Tuning an antibody against an ASCH domain

How can an antibody hold a surface that mixes charged side chains, exposed backbone and small nonpolar patches, when every polar group it buries must give up water? That is the problem posed by this site on an ASCH domain-containing protein from the Parcubacteria group.

Target: MPNKAYTLRFSKVNRDSWNAIRLGAKKIETRAATVRYREIRAGDTLAFVCGRTRFKKRARRVRIFPTVASLLRTYRVTDINPYLSSAKELRAKYDSFSKYREKIRRHGLIAIELKE

Starting antibody Fv: VH: EVQLQQSGPELVQPGASVKISCKTSGYSSSYLYIHWVKQSHGKSLEWIGGIFFGNGRTSYKQSFKDKATLTVDKSSSTAYMELNSLTSEDSAVYYCATRTGNYWGQGTLVTVSA VL: DILLTQSPAILSVSPGERVSFSCRASQSVGDNLHWFQQRINGSPRLLIEYATDLASGIPSRFSGSGSGTDFTLTINSVESEDIADYYCQQDRNNPSTFGSGTKLEIK

In silico complex, binder last:
């Protein structure tokens, strides 16, 4: 099975998270685990795009979690987002995205461990 | 590439404080997470804590919460660790490092002499 | 805190020999276990990340294996430049912790 490539887009307001991935402070990318993201597998190439700039990482490991609570039994908040320090802050960040609480409830979360 | 340059050795008396600097190179340094590590003579490495340049948030090993204070100055791309109330048990080499472990400072020797 | 126990404390081998370093965790760290080399008067240098992944610029004679609680660093043919202390580190749980180290001596 050949490795595939996926594009992960970041809005301008999330450029800090995009830069934190680029420089290794953010080691885990998470998304609501909708159908297209569930296809990502270990070894796949991920293009991280913000505006006109991009960089690539590879997926080291991919896990799906039914809830934020289950995600945080495996990963520390700071591994997911170095700007945040608590589960409360992480939930608030997810809630700031349109309908994301409902998306997470319905689909769970995909967590993607990153490497070069 | 990232380079971490630490301040020079310190010889101090018990009860004093010391502030060690760790200058990072590059204008992307504001997205670095810096760890601080202690190595006593003949002993293993001990994680003290870490700090994210992006917002100055810190995490500490519990035993260092009252001993060490971590700060950053984004304008100079420099991280700092202050050690207070020094005793002979604080004599060690102190390192700064990036979170990934790819880059380490050269170490700062702190000697607390009676 | 997760205790990392490294054994033995000292390995003494001849150039060209295969050597293995053991690191055992007091509880599972999955694969969040990293290996460092520290030469005399030097800073730690990352060798292996995530138990098995060779760090950039590290010679292929180094390899890592294991998961959970039992981990091994291997040098398949020791060279004189490998004289150093070797440490394992877990970063699965706060606080991050290091093993006690193994000193490699070359006869």
């Amino acid at each position: 099975m050949p490795n595939k490539a996926y594009t992960l887009r970041f809005s301008k307001v999330n450029r800090d998270s995009w830069n934190a991935i680029r420089l290794g402070a953010k080691k885990i990318e998470t998304r609501a685990a909708t159908v297209r993201y569930r296809e990502i597998r270990a070894g796949d190439t991920l293009a991280f795009v913000c505006g006109r700039t991009r960089f690539k990482k590879r997926a080291r490991r991919v896990r799906i979690f039914p809830t934020v609570a289950s995600l945080l039994r495996t990963y520390r908040v700071t591994d997911i987002n170095p700007y945040l320090s608590s589960a409360k802050e992480l939930r608030a960040k997810y809630d700031s995205f349109s309908k994301y609480r409902e998306k997470i409830r319905r689909h769970g979360l995909i967590a993607i461990e990153l490497k070069e | 590439e990232v380079q971490l340059q630490q301040s020079g050795p310190e010889l101090v008396q018990p009860g004093a404080s010391v502030k060690i600097s760790c200058k990072t190179s590059g204008y992307s340094s504001s997205y670095l997470y810096i760890h601080w590590v202690k190595q006593s003579h003949g002993k293993s490495l001990e994680w003290i804590g870490g700090i994210f340049f992006g917002n100055g948030r810190t995490s500490y090993k519990q035993s260092f919460k009252d001993k060490a204070t971590l700060t950053v100055d984004k304008s100079s791309s420099t991280a700092y660790m202050e050690l207070n109330s020094l005793t002979s048990e604080d004599s060690a080499v102190y390192y700064c490092a990036t979170r990934t472990g790819n880059y380490w400072g050269q170490g700062t020797l702190v000697t607390v002499s009676a | 805190d997760i205790l990392l126990t490294q054994s033995p404390a000292i390995l003494s081998v001849s150039p060209g020999e295969r050597v293995s370093f053991s690191c055992r965790a007091s509880q599972s760290v999955g694969d969040n276990l990293h290996w460092f080399q520290q030469r005399i008067n030097g800073s730690p240098r990352l060798l292996i990340e995530y138990a098995t992944d060779l760090a950039s610029g590290i010679p292929s004679r180094f390899s890592g294996s294991g998961s959970g609680t039992d981990f091994t660093l291997t040098i398949n043919s020791v060279e004189s430049e490998d004289i150093a202390d070797y440490y394992c580190q877990q970063d699965r749980n706060n606080p991050s912790t290091f093993g006690s180290g193994t000193k490699l001596e070359i006869k």

Each variant's structure and change in binding are computed rather than measured. H: and L: mark the antibody's heavy and light chains, target residues have no prefix, and numbering runs sequentially along each chain. Every round mutates the template, the best design so far.

Round 1. Does H:R57N tend to improve or spoil binding?

Prediction: It tends to improve it. In CDR-H2, the arginine hydrogen-bonds to S85 and pairs with E89, whereas asparagine bonds to the backbone of P82. A short, neutral side chain may fit this target loop better. The mutation enters the template.

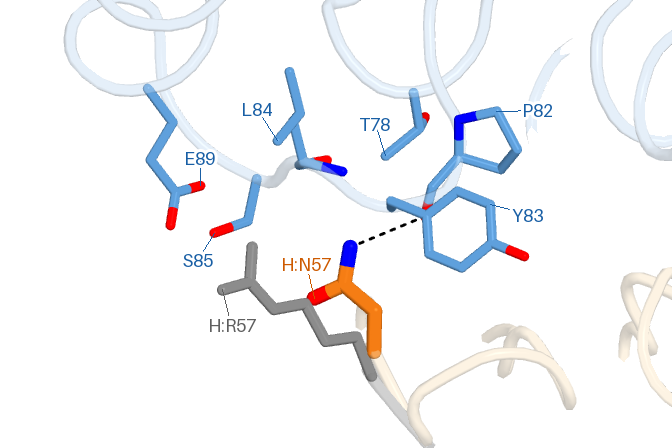
H:R57N near P82, S85 and E89, with the old side chain gray, the new one orange and target residues blue. Dashes in these pictures mark polar contacts in a single prediction; the text follows the consensus of the predictions, so the two can differ.

Round 2. Is the effect of L:Y50R on affinity positive, negative or null?

Prediction: Negative. The CDR-L2 tyrosine rests against R60. Arginine keeps that contact and adds others, including a salt bridge to E113, but repulsion from R60 may outweigh them. Tyrosine stays.

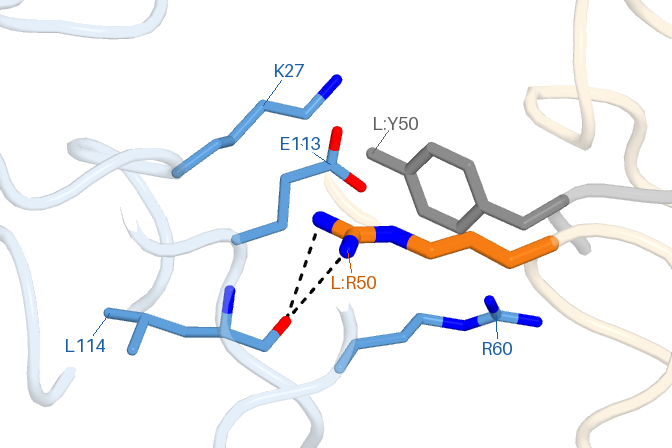
L:Y50R with K27, R60, E113 and L114.

Round 3. Does L:D31G do anything to binding at all?

Prediction: Yes, it weakens it. The CDR-L1 aspartate forms salt bridges with R60 and R61, while glycine only grazes R61. That attraction seems worth the aspartate's proximity to E113, and the template is unchanged.

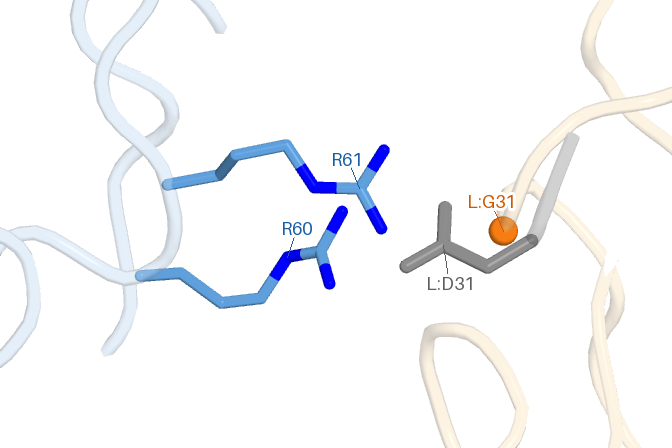
L:D31G beside R60 and R61.

Round 4. Does H:F52L+L:D91I improve or spoil binding?

Prediction: It spoils it badly. In the template, H:F52 lies against A25, P82 and Y83, and L:D91 in CDR-L3 pairs with R76. The variant cannot be placed reliably and is dropped. Losing the ring, the charge or both could be responsible.

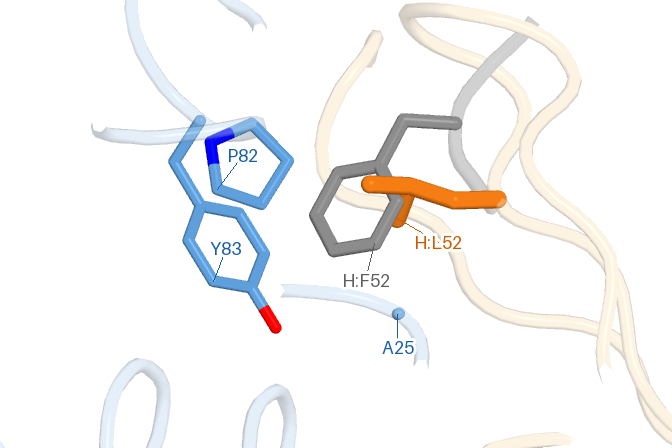
H:F52L with A25, P82 and Y83.

Round 5. What is the effect of H:Y27V+L:N94E+L:S96E on affinity?

Prediction: Positive. In CDR-L3, L:N94 hydrogen-bonds to R76 and L:S96 has no lasting contact. Both new glutamates form salt bridges with R76, while L:D91 loses its own. In CDR-H1, valine meets L23 as tyrosine does, and elsewhere H:Y33 gains contact with P82 and H:R99 with A25. Better charge pairing is a plausible cause, though the mutations are not separated. All three carry forward.

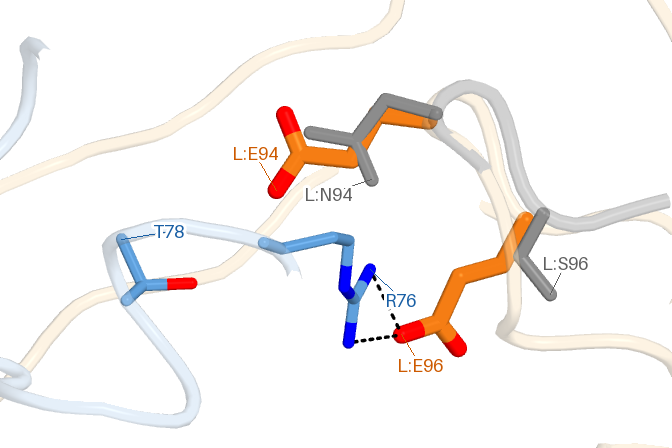
L:N94E+L:S96E near R76 and T78.

Round 6. Does H:Y31F+H:Y33H+L:D53H change binding?

Prediction: Yes, it weakens it greatly. The template's H:Y31 hydrogen-bonds to D16, H:Y33 covers A25 and P82, and L:D53 pairs with K115. The variant gives up a hydroxyl, a large ring and an acid, but its placement is too uncertain to show which matters. It is set aside.

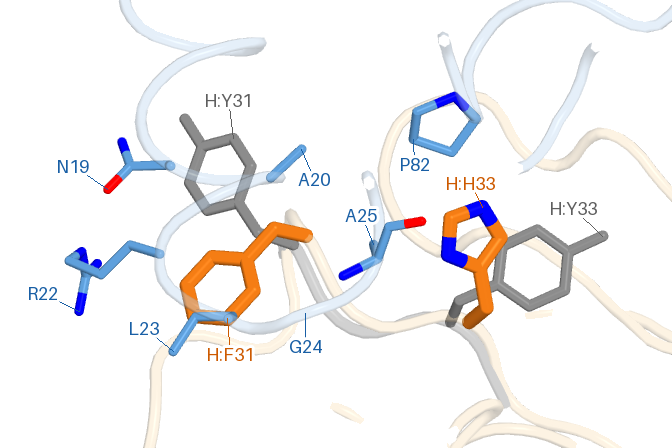
H:Y31F+H:Y33H laid onto the template's pose, near N19, L23, A25 and P82.

Round 7. Does H:V27T+H:S28D+H:F52W help or harm binding?

Prediction: It harms it severely. Beforehand, H:V27 leans on L23, H:S28 skims it, and H:F52 sits against A25, P82 and Y83. Tryptophan might crowd that patch, although no dependable pose emerges to test the idea. The template stands.

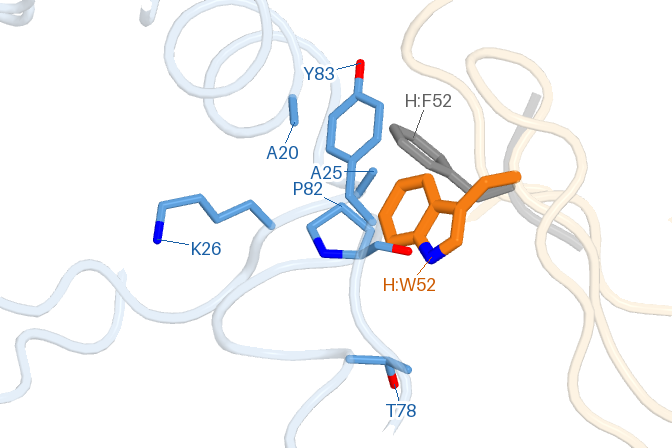
H:F52W overlaid on the template's pose, with A25, P82 and Y83.

Round 8. Is the effect of H:N55R positive, negative or null?

Prediction: Negative. Either CDR-H2 residue contacts Y83 and bonds to its backbone, so the local contacts do not explain the result. The cost may be indirect, since H:N57 loses a bond to the L84 backbone and H:R99 its packing against A25. Asparagine stays.

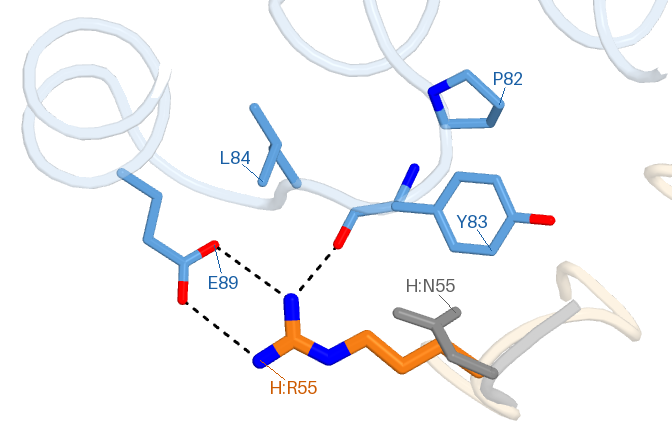
H:N55R near P82, Y83, L84 and E89.

Round 9. Does L:E96I do anything to binding?

Prediction: Yes, it weakens it sharply. Isoleucine gives up the salt bridge to R76 and finds no stable contact. H:Y33 also leaves P82, and H:N57 trades the backbone of L84 for that of Y83. This single mutation suggests that the glutamate, which is retained, helps seat the wider interface.

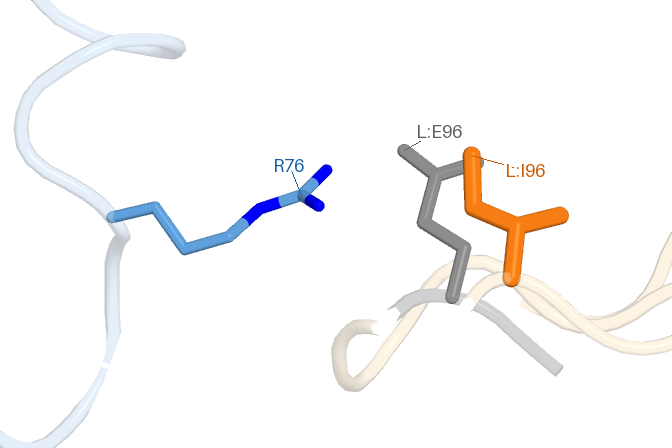
L:E96I beside R76.

Round 10. Does H:N55W+L:D31Y+L:N93Q tend to improve or spoil binding?

Prediction: It tends to spoil it, by a wide margin. In the template, H:N55 bonds to the Y83 backbone, L:D31 pairs with R60 and R61, and L:N93 brushes R76. Large rings probably cannot replace the polar contacts, but the new arrangement is unresolved. Nothing carries forward.

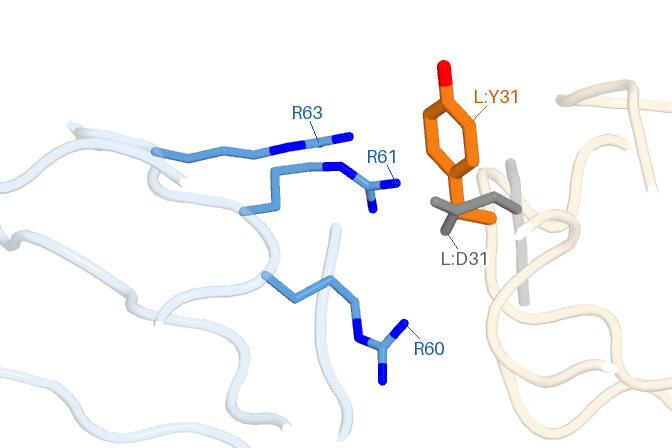
L:D31Y with R60, R61 and R63.

Round 11. What effect does H:S28D+L:G30E have on affinity?

Prediction: A positive one. Glycine makes no persistent contact, whereas glutamate reaches from CDR-L1 to form salt bridges with R61 and R63. H:D28, like the serine, only skims L23, so the glutamate is the likelier contributor, though it is not tested alone. Both join the template.

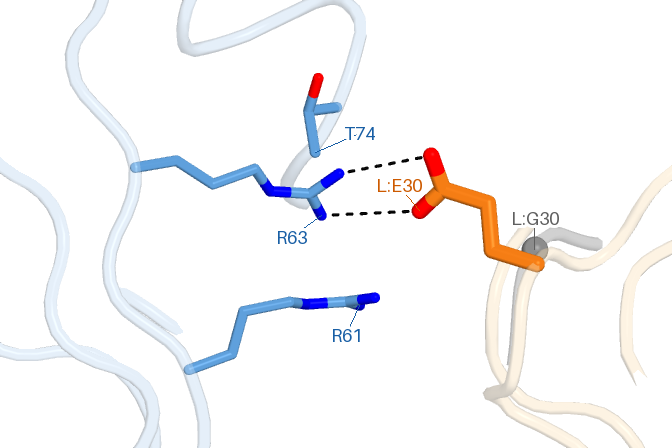
L:G30E near R61, R63 and T74.

Round 12. Does L:D31E+L:D53K alter binding at all?

Prediction: Yes, it weakens it drastically. The acid serving R60 and R61 grows longer, and the one paired with K115 turns positive. Repulsion from K115 is a reasonable suspect, but there is no trustworthy pose, and the extra length could also matter. Both aspartates stay.

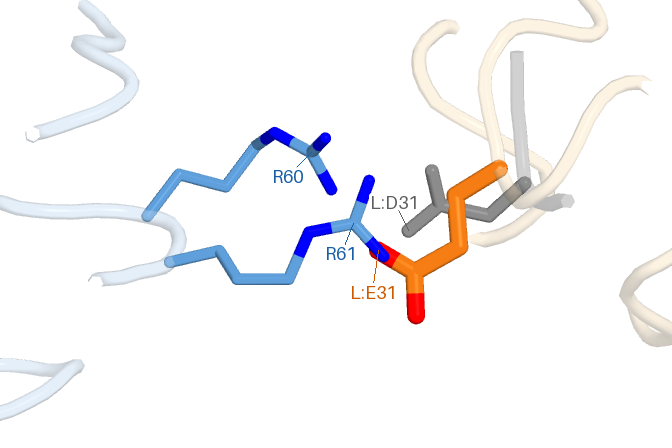
L:D31E placed on the template's pose, beside R60 and R61.

Round 13. Does H:V27E+H:N57V improve or spoil binding?

Prediction: It spoils it badly. A charge replaces the valine against nonpolar L23, and the side chain bonding to the P82 and L84 backbone loses its amide. Either could be costly, and the new contacts are uncertain. The pair is discarded.

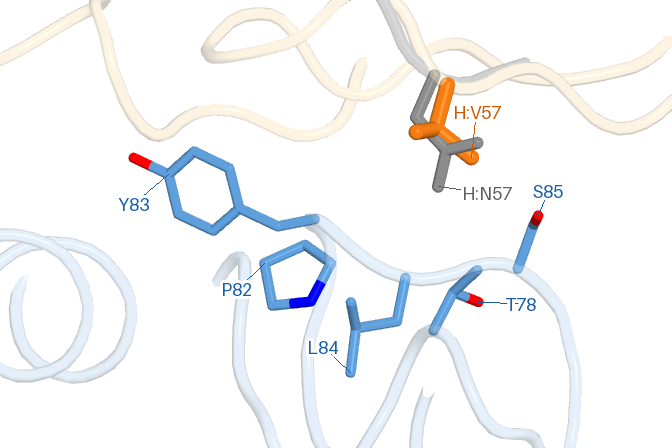
H:N57V laid onto the template's pose, near P82, Y83 and L84.

Round 14. Is the effect of H:R99L+L:D31Y+L:R92Y positive, negative or null?

Prediction: Strongly negative. In CDR-H3, H:R99 pairs with D79 and bonds to the backbone of A25 and T78. L:R92 bonds to that of R73 and T74, and L:D31 holds R60 and R61. Removing these charges together probably strips away too much, and no convincing pose remains. The template is unchanged.

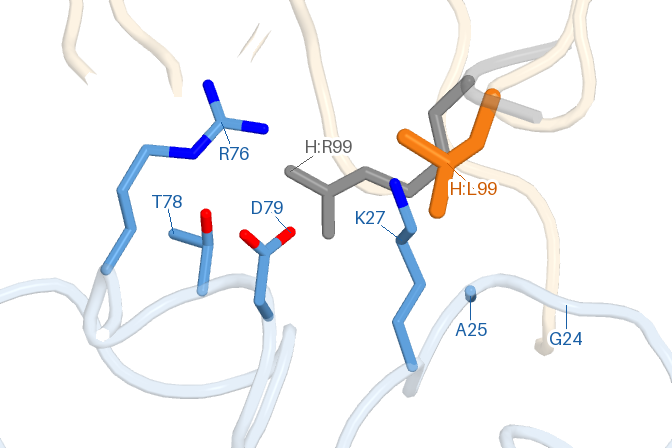
H:R99L overlaid on the template's pose, with A25, R76, T78 and D79.

Round 15. Does H:R99K+H:N102K do anything to binding?

Prediction: Yes, it strengthens it. H:K99 preserves the D79 salt bridge and the backbone bonds to A25 and T78. It loses contact with the T78 side chain but no longer lies close to R76, which may ease repulsion. H:K102 just reaches E116, where asparagine has no steady contact. Either mutation may contribute, and both are kept.

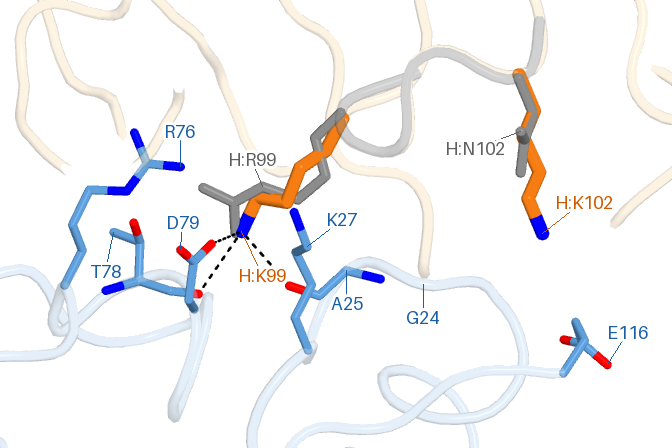
H:R99K+H:N102K with A25, R76, T78, D79 and E116.

Round 16. Does L:D31N tend to improve or spoil binding?

Prediction: It spoils it severely. Asparagine is about the size of aspartate, yet the salt bridges to R60 and R61 fade to glancing contacts, and a new one between H:K102 and E116 does not compensate. Together with the glycine result, this points to a need for the charge itself. Aspartate stays.

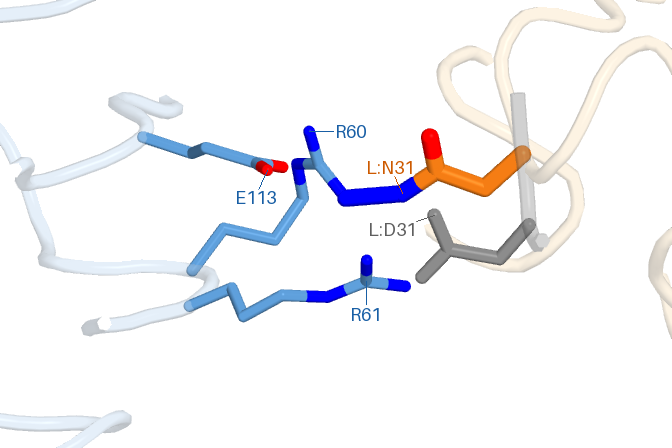
L:D31N near R60, R61 and E113.

The best design overall comes from round 15 and is predicted to bind far better than the start, with a confidently modelled interface. It carries H:Y27V+H:S28D+H:R57N+H:R99K+H:N102K and L:G30E+L:N94E+L:S96E.

Final design: VH: EVQLQQSGPELVQPGASVKISCKTSGVDSSYLYIHWVKQSHGKSLEWIGGIFFGNGNTSYKQSFKDKATLTVDKSSSTAYMELNSLTSEDSAVYYCATKTGKYWGQGTLVTVSA VL: DILLTQSPAILSVSPGERVSFSCRASQSVEDNLHWFQQRINGSPRLLIEYATDLASGIPSRFSGSGSGTDFTLTINSVESEDIADYYCQQDRNEPETFGSGTKLEIK

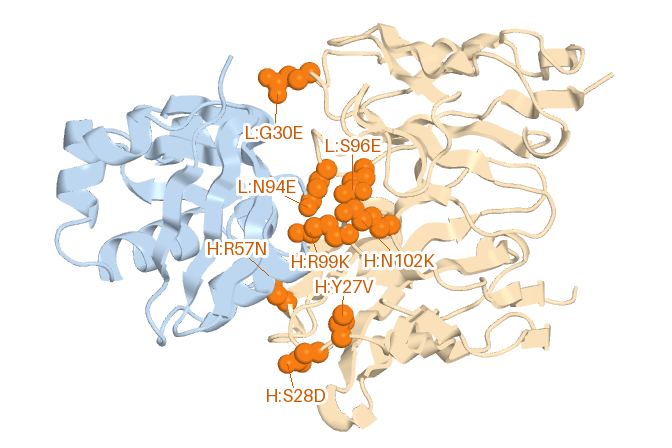
The final complex, with the target pale blue, the antibody pale orange and side chains that differ from the start as orange spheres.

What does this target want from a binder? The predictions favor light-chain acids facing its basic residues: L:E30 and L:D31 at R60, R61 and R63, L:E94 and L:E96 at R76, L:D53 at K115, and L:D91 at K27. Single mutations support L:D31 and L:E96 most directly. On the heavy chain, they favor small amides at H:N55 and H:N57 for the backbone from P82 to L84. With less certainty, they also favor a lysine, H:K99, for D79, and the rings of H:Y31, H:Y33 and H:F52 across L23, A25, P82 and Y83.

They argue against neutralizing L:D31 or L:E96, and against arginine in place of L:Y50, H:N55 or H:N57. Combinations that alter the heavy-chain rings or set a lysine against K115 are also predicted to bind much worse, although the blame cannot be assigned to any one mutation.